# Antibody variants at the tryptophan site of MsrB

A tryptophan, flanked by a histidine, a phenylalanine and a cysteine, marked this site on peptide methionine sulfoxide reductase MsrB, an enzyme that repairs oxidized methionine. The binder was an antibody Fv, with VH and VL each numbered sequentially. All structures and outcomes were computed, so every statement about binding is a prediction from a modelled interface.

Target sequence: MSNEKESNDLTPEQRYVTQDHGTEPAYSGKYNDTKTEGSYNCVCCGVELFSSSSKFDSGTGWPSFWEPASDESVETQEDLTLGMKRIEVHCQNCQAHLGHVFPDGPQPTGLRYCINSVSLDLEPKNLEED

Starting design: VH: QVQLVETGGGLVQPGGSLRLSCEASEITLSRHNLTWVRQAPGKGLEWVSLIAVNGKTYLSDSLKGRFTVSRDNSKNTMNLEMNSLRAGDTAVYYCARMEYRDLHSTLVWGQGTTVTVSS VL: AIQLTQSPSSLSASVGDRVTITCQATHDVKSNLNWYQQKPGKAPKLLIYDISFLKTGVPSRFSGSGFGTTFTFTISSLQPEDIATYFCHQLYNARLIFGPGTKVEIK

The two are predicted to dock like this:
Amino acid sequence: MSNEKESNDLTPEQRYVTQDHGTEPAYSGKYNDTKTEGSYNCVCCGVELFSSSSKFDSGTGWPSFWEPASDESVETQEDLTLGMKRIEVHCQNCQAHLGHVFPDGPQPTGLRYCINSVSLDLEPKNLEED
Amino acid sequence: QVQLVETGGGLVQPGGSLRLSCEASEITLSRHNLTWVRQAPGKGLEWVSLIAVNGKTYLSDSLKGRFTVSRDNSKNTMNLEMNSLRAGDTAVYYCARMEYRDLHSTLVWGQGTTVTVSS
Amino acid sequence: AIQLTQSPSSLSASVGDRVTITCQATHDVKSNLNWYQQKPGKAPKLLIYDISFLKTGVPSRFSGSGFGTTFTFTISSLQPEDIATYFCHQLYNARLIFGPGTKVEIK
Repeated sequence: MSNEKESNDLTPEQRYVTQDHGTEPAYSGKYNDTKTEGSYNCVCCGVELFSSSSKFDSGTGWPSFWEPASDESVETQEDLTLGMKRIEVHCQNCQAHLGHVFPDGPQPTGLRYCINSVSLDLEPKNLEED
Repeated sequence: QVQLVETGGGLVQPGGSLRLSCEASEITLSRHNLTWVRQAPGKGLEWVSLIAVNGKTYLSDSLKGRFTVSRDNSKNTMNLEMNSLRAGDTAVYYCARMEYRDLHSTLVWGQGTTVTVSS
Repeated sequence: AIQLTQSPSSLSASVGDRVTITCQATHDVKSNLNWYQQKPGKAPKLLIYDISFLKTGVPSRFSGSGFGTTFTFTISSLQPEDIATYFCHQLYNARLIFGPGTKVEIK
């Protein structure tokens, strides 16, 4: 919770997604095609949400992961729209909206965490920090 | 509903070239993924191209080398440059913009412009 | 190759009849399967998005359902204004994929 980014420090696009539950345009997100090894952290509070090791190409135009970084990284909630159930995913630490999870993912979990790039901040593997 | 308007259609001879434009009022097109879709007389819909918000372009494999999609943000337009036209390119050409909700996408269509390739 | 197919290719029914159209995908559509109505000489209009969600302003006689690779579109009570061709649609790998369409007519 410490170091949580203030709402007015977010770009309009980051606020639209993380605060207003918006969806970024497909195929345009910073991390849609990214293959870089590292940690995908919450853009709002900095906690690790996903690892590059679980990232896969889903063909949807949004970053996709088959599991979160840990059991405590994300929280899910039913999102009822016109009577249809959807499973919203948000940061467990700060409640930022991230995306949705679907049961159409690959092994081992069978899950697809479909995540807006603007909700994430990639911390590359720290091999060259010095 | 906001109107997408295609222009530049017409009659052209085989081997010729044509430039289509898609414009809109009251919507900033640079904030949307945009696509061209065509429909030959009596046929189904066939995807032509997409230009993403970040400027990446995608084109149907069969049209690569002949068609080019671009965006002109100063004019708020999307364009389709068509070269080496053939009879099989005769169609109504639609522009469409993508809308997004809960990590899914749908299309909002223009009115279409007709291209006829005939000697 | 990613493809959508539809059956039937055409149908004729009486006013008031229940009409069902099937769309089959070669790959899981990832919930992104939409239905468009196209009347002669007009651009397609969105009726149903994300398998089963009705677009605002679309009559409740239209519905959609399905999962995986098989999807249905239903008109519960066909009306004269429903004469049109109906298309299923998916976006995959930046390509728009359309079913071949089903032409619906009144007897």

Each round mutated the incumbent, the best design so far, and was compared with it. Below, binder residues are labelled VH or VL, and unlabelled residues belong to the target.

## The rim of the site

Round 1 changed VH V to H at position 53, and VL D to W at position 50, F to T at 53 and A to W at 94. VH V53 had contacted P25 and S28, VL D50 had paired with R86, VL F53 had covered L82, M84 and R86, and VL A94 had bonded to Y27. The variant underperformed badly in silico. It had no reliable pose, so crowding by the new rings was only a possible explanation.

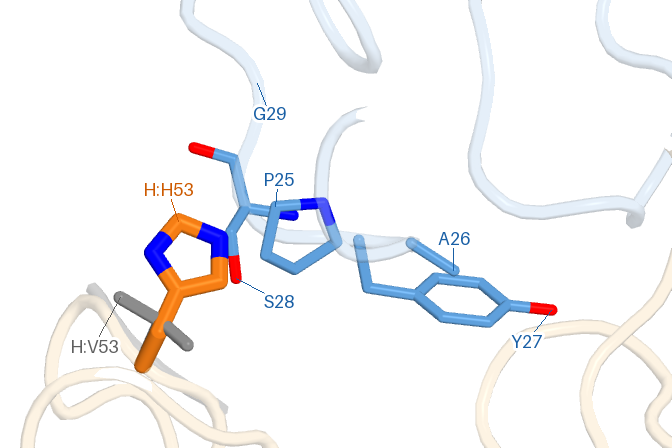
VH V to H at position 53, laid onto the earlier pose near P25, Y27 and S28, with the old side chain gray, the new one orange and target residues blue. These views use one predicted model apiece and draw its polar contacts as dashes; the text goes by what most predictions agree on, which may be fewer bonds.

Round 2 changed VH L to F at position 29, which had no stable target contact. Predicted binding was about the same, and the starting design stayed. The phenylalanine did not engage the target either, and losing hydrogen bonds to S28 elsewhere had little apparent cost.

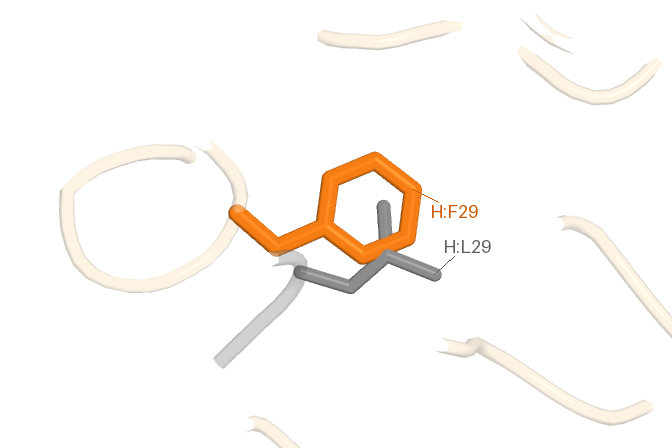
VH L to F at position 29, with no target residue near enough to draw.

## The W62 pocket and its surroundings

Round 3 changed VH L to M at position 103, in CDR-H3. The leucine had packed against T23, W62, G99 and C114, and its backbone had hydrogen-bonded to T23. This mutation was predicted to improve binding and gave a new incumbent. Methionine gave up the T23 contacts but kept the rest and also reached H100, F102, I115 and N116. Its longer, flexible, unbranched side chain probably fitted the pocket more fully.

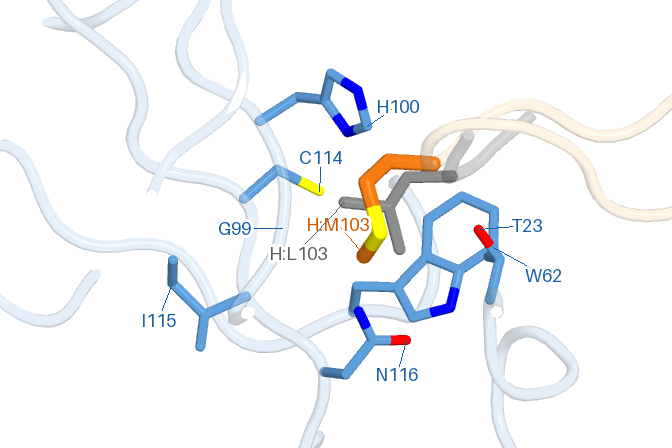
VH L to M at position 103, among W62, H100, C114, I115 and N116.

Round 4 changed VH N to L at position 33 and VL D to Y at position 50. The asparagine had hydrogen-bonded to the A26 backbone, while the aspartate by then only grazed M84 and R86. The modelled interaction got weaker, and both mutations were dropped. The tyrosine found F102, but the leucine merely brushed A26 and Y27, and VL F53 lost R86. The missing hydrogen bond may have mattered, though neither mutation was tested alone.

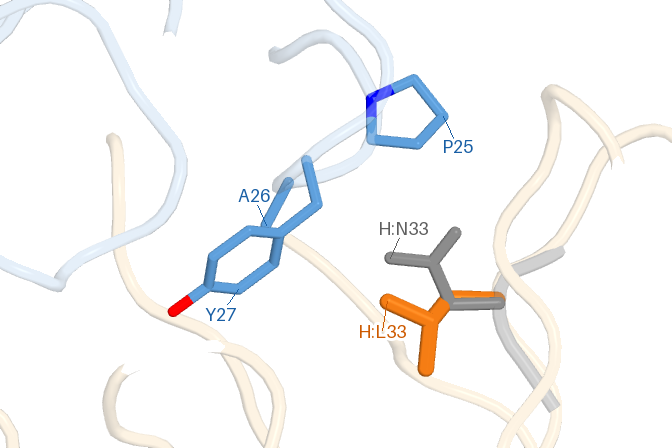
VH N to L at position 33, beside P25, A26 and Y27.

## The T60 and R112 edge

Round 5 changed VL K to L at position 30. The lysine had lain against T60 and hydrogen-bonded to the D104 backbone and, through its own backbone, to R112. Predicted binding held level, so the incumbent stayed. Leucine packed against S58, D104 and R112, suggesting that nonpolar contact could replace those bonds.

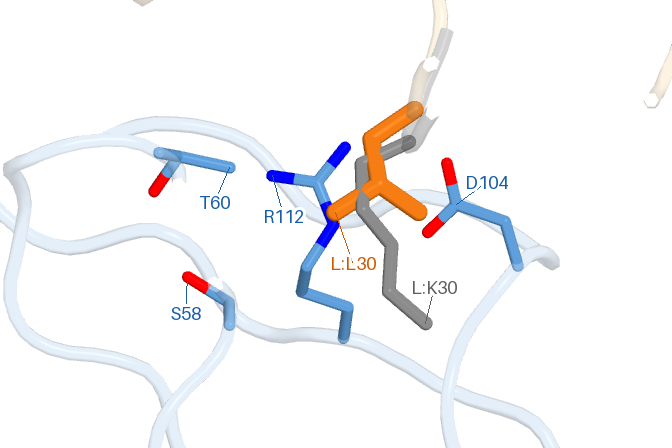
VL K to L at position 30, near S58, T60, D104 and R112.

Round 6 changed the same VL lysine, K to P at position 30, along with VL Y to N at position 49, a framework residue that had skimmed R86. The pair outperformed the incumbent in silico and was carried forward. Proline nestled against S58, T60 and R112, while the asparagine made no lasting contact. Proline may have stiffened the loop, but its effect was not isolated. Removing a positive charge near R112 seemed insufficient, since leucine had done that too.

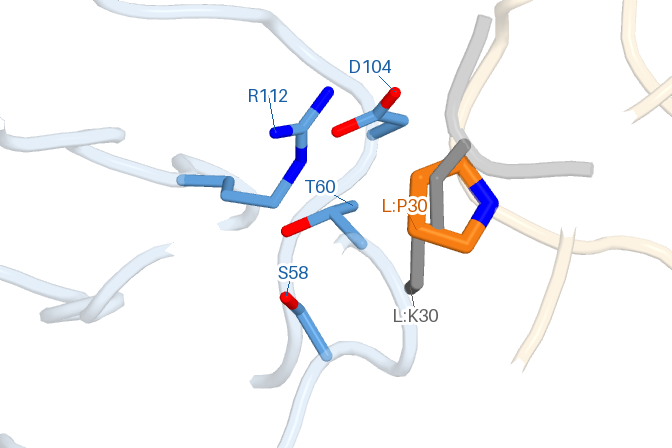
VL K to P at position 30, near S58, T60, D104 and R112.

## The loop around Y27

Round 7 changed VH N to T at position 54 and M to E at 98, and VL N to W at position 49 and L to F at 91. VH N54 had bonded to the Y27 backbone and touched S28, and VL L91 had packed against Y27. The other two had no stable contacts. The modelled interaction got stronger, and all four mutations entered the incumbent. The contacts did not explain the gain: VH T54, VH E98 and VL W49 only grazed the target, and VL F91 had no steady partner.

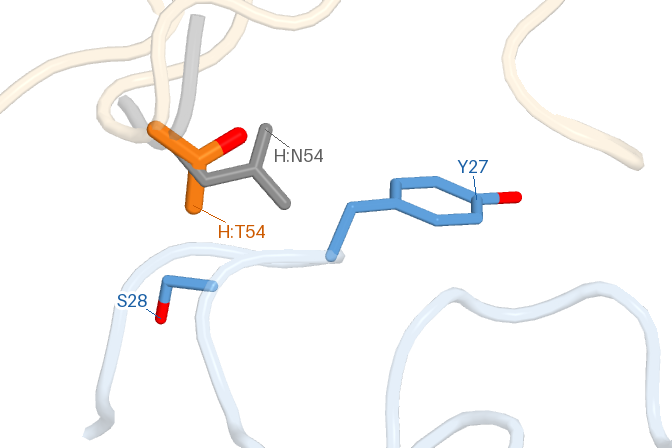
VH N to T at position 54, beside Y27 and S28.

## CDR-H3 and CDR-L3 around W62

Round 8 changed VH M to W at position 103 and VL N to V at position 93. The methionine had occupied the W62 pocket, and the asparagine's backbone had bonded to Y27 and G59. The pair was predicted to impair binding severely and was discarded. No dependable pose emerged. The rigid indole may have been too large for the pocket, or the branched valine may have distorted CDR-L3.

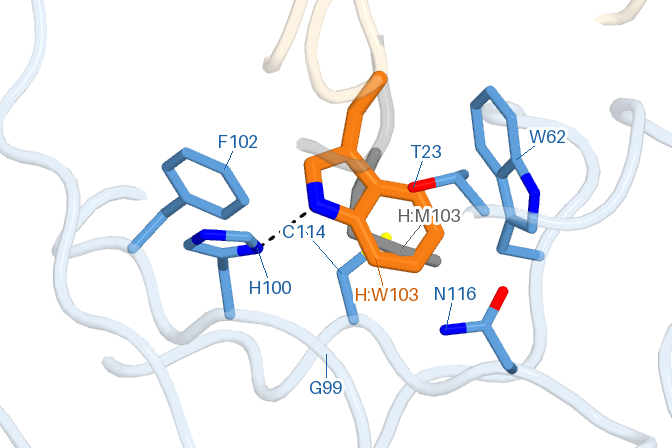
VH M to W at position 103, with T23, W62, H100, F102 and C114.

Round 9 changed VH R to I at position 31 and Y to I at 100, and VL Y to F at position 92 and A to R at 94. VH R31 had formed a salt bridge with E13, and VH Y100 had spanned T23, P25, A26 and W62. VL Y92 had rested on G59, and VL A94 on Y27. This set underperformed by a wide margin in silico and was not kept. The E13 bridge vanished, VH I100 retained only T23 and W62, and VH M103 lost part of its hold. These losses plausibly outweighed a new salt bridge from VL R94 to D33.

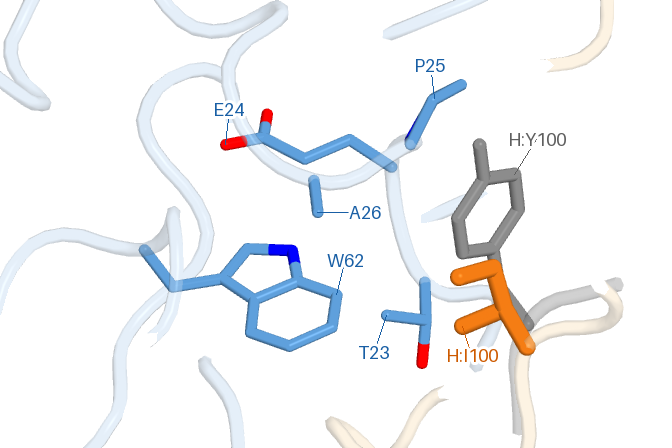
VH Y to I at position 100, with T23, P25, A26 and W62.

## The D79 and R86 patch

Round 10 changed VH E to L at position 98 and D to K at 102, and VL F to W at position 53 and Y to R at 92. VH D102 had paired with R86, close to the like-charged D79, and VH E98 had brushed A26. VL F53 had covered L82, M84 and R86, and VL Y92 had touched G59. The modelled interaction became much weaker, leaving the incumbent in place. The lysine paired with D79 instead of R86, and VL P30 lost S58 and R112. Charge reversal was one possible cause among several.

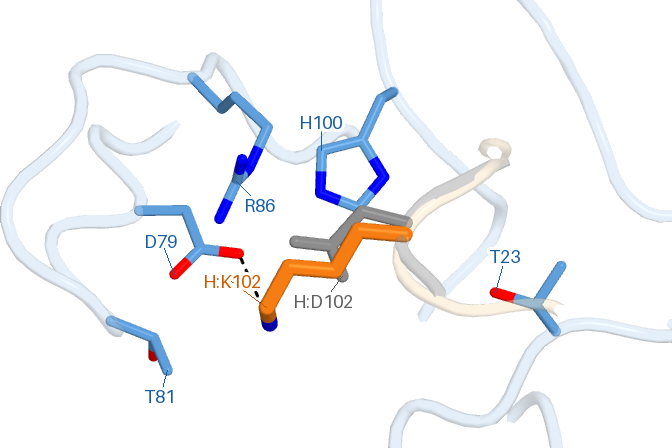
VH D to K at position 102, near D79, T81, R86 and H100.

Round 11 changed VH Y to R at position 58, which had grazed Y27, and VH D to E at position 102, the partner of R86. Predicted binding was essentially unchanged, and neither mutation was adopted. The arginine found no stable contact. Glutamate preserved the R86 salt bridge, suggesting that an acid of either length fitted.

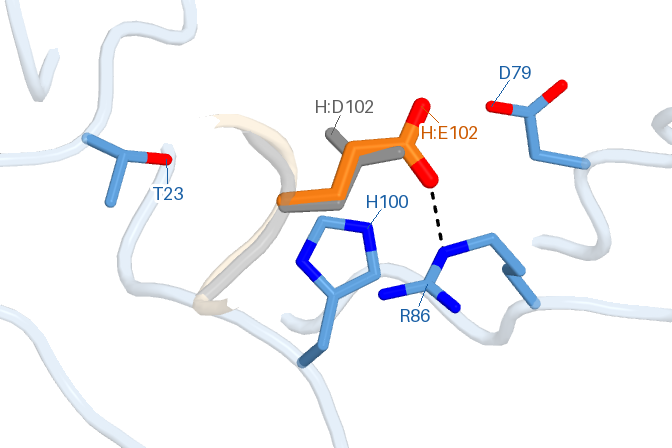
VH D to E at position 102, near T23, D79, R86 and H100.

## The P25, G59 and D104 contacts

Round 12 changed VH V to I at position 53 and R to K at 101, and VL S to T at position 31 and Y to T at 92. VH V53 had packed against P25 and S28, and VH R101 had skimmed T23. The VL S31 backbone had bonded to D104, and VL Y92 had lain on G59. In silico the variant greatly underperformed, and it was dropped. The isoleucine lost S28, the D104 bond disappeared and VL T92 only brushed Y27 and G59. Small losses may have added up.

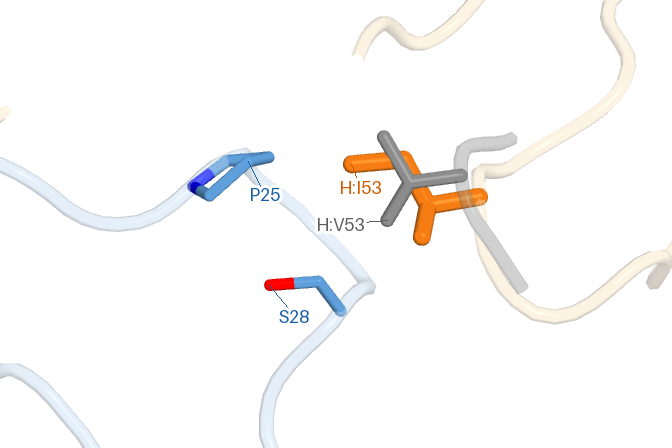
VH V to I at position 53, beside P25 and S28.

Round 13 changed VH R to F at position 31 and N to Y at 33, and VL S to T at position 31 and Y to I at 92. The old residues had contacted E13, A26, D104 and G59, respectively. The combination was predicted to impair binding sharply and was set aside. The D104 and G59 contacts survived, but the VH aromatics replaced neither the E13 salt bridge nor the A26 hydrogen bond. Those polar losses may have contributed, as may VL P30 losing S58 and R112.

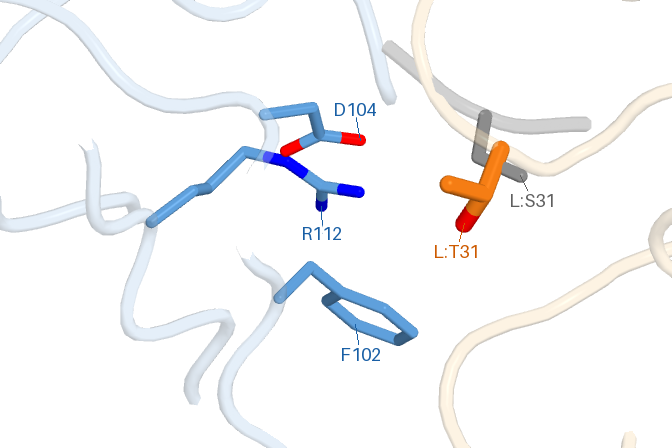
VL S to T at position 31, near F102, D104 and R112.

Round 14 changed VH E to D at position 98 and D to T at 102, and VL Y to K at position 92 and N to R at 93. The VH residues had brushed A26 and paired with R86, respectively. Both VL residues had met G59, with VL N93 also bonding to Y27. A far weaker modelled interaction left the incumbent standing. VH T102 exchanged the R86 salt bridge for a hydrogen bond, and VL K92 hardly reached G59. A new bridge from VL R93 to D57 apparently could not compensate.

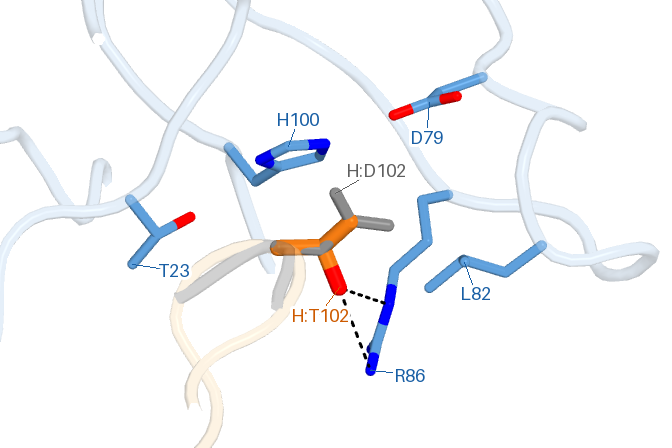
VH D to T at position 102, near T23, D79, R86 and H100.

Round 15 changed VH V to S at position 53, which had packed against P25 and S28, and VL S to M at position 52, which had grazed M84. The prediction hardly moved, and the incumbent was retained. The serine loosened its contacts while the methionine settled against M84, so the effects may have cancelled or both been small.

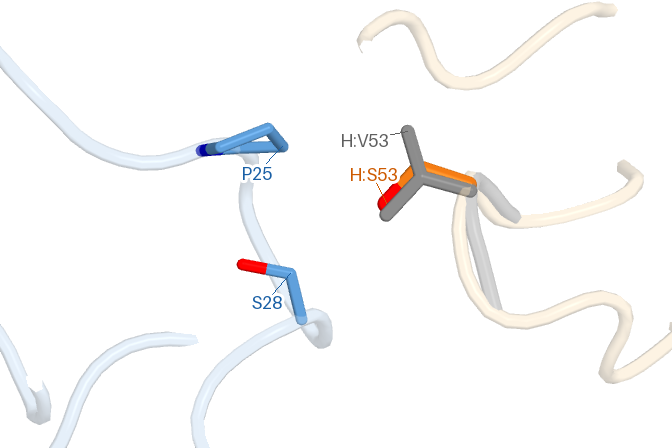
VH V to S at position 53, beside P25 and S28.

## The complete interface

The design from round 7 was the best overall. It had a confidently modelled interface and far outperformed the start in silico. It carried VH T54, E98 and M103, and VL P30, W49 and F91.

Final design: VH: QVQLVETGGGLVQPGGSLRLSCEASEITLSRHNLTWVRQAPGKGLEWVSLIAVTGKTYLSDSLKGRFTVSRDNSKNTMNLEMNSLRAGDTAVYYCAREEYRDMHSTLVWGQGTTVTVSS VL: AIQLTQSPSSLSASVGDRVTITCQATHDVPSNLNWYQQKPGKAPKLLIWDISFLKTGVPSRFSGSGFGTTFTFTISSLQPEDIATYFCHQFYNARLIFGPGTKVEIK

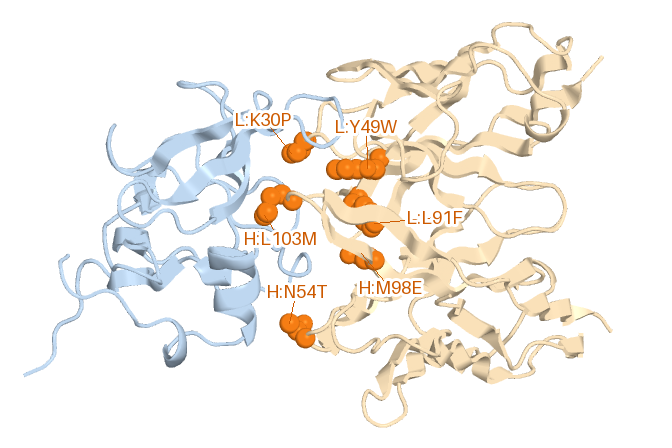
The final complex, with the target pale blue, the binder pale orange and side chains differing from the start as orange spheres.

The predictions favored a flexible, unbranched hydrophobic side chain in the W62 pocket. Methionine at VH 103 was the only gain traced to a single mutation. Around it, they favored keeping an aromatic at VH 100 over P25 and W62, an acid at VH 102 facing R86, arginine at VH 31 for E13, and a hydrogen-bond donor at VH 33 for A26.

On the VL side, the favored design placed proline at 30 against T60 and R112, phenylalanine at 53 over L82 and M84, and tyrosine at 92 on G59. Backbone bonds tied VL 31 to D104, VL 93 to Y27 and G59, and VL 94 to Y27.

The predictions disfavored variants that put tryptophan in the pocket, removed the acid at VH 102, made VH 31 or 33 hydrophobic, or replaced VL Y92. New salt bridges did not rescue such designs. Each of these mutations came with others, so the cautions apply most firmly to the combinations tested.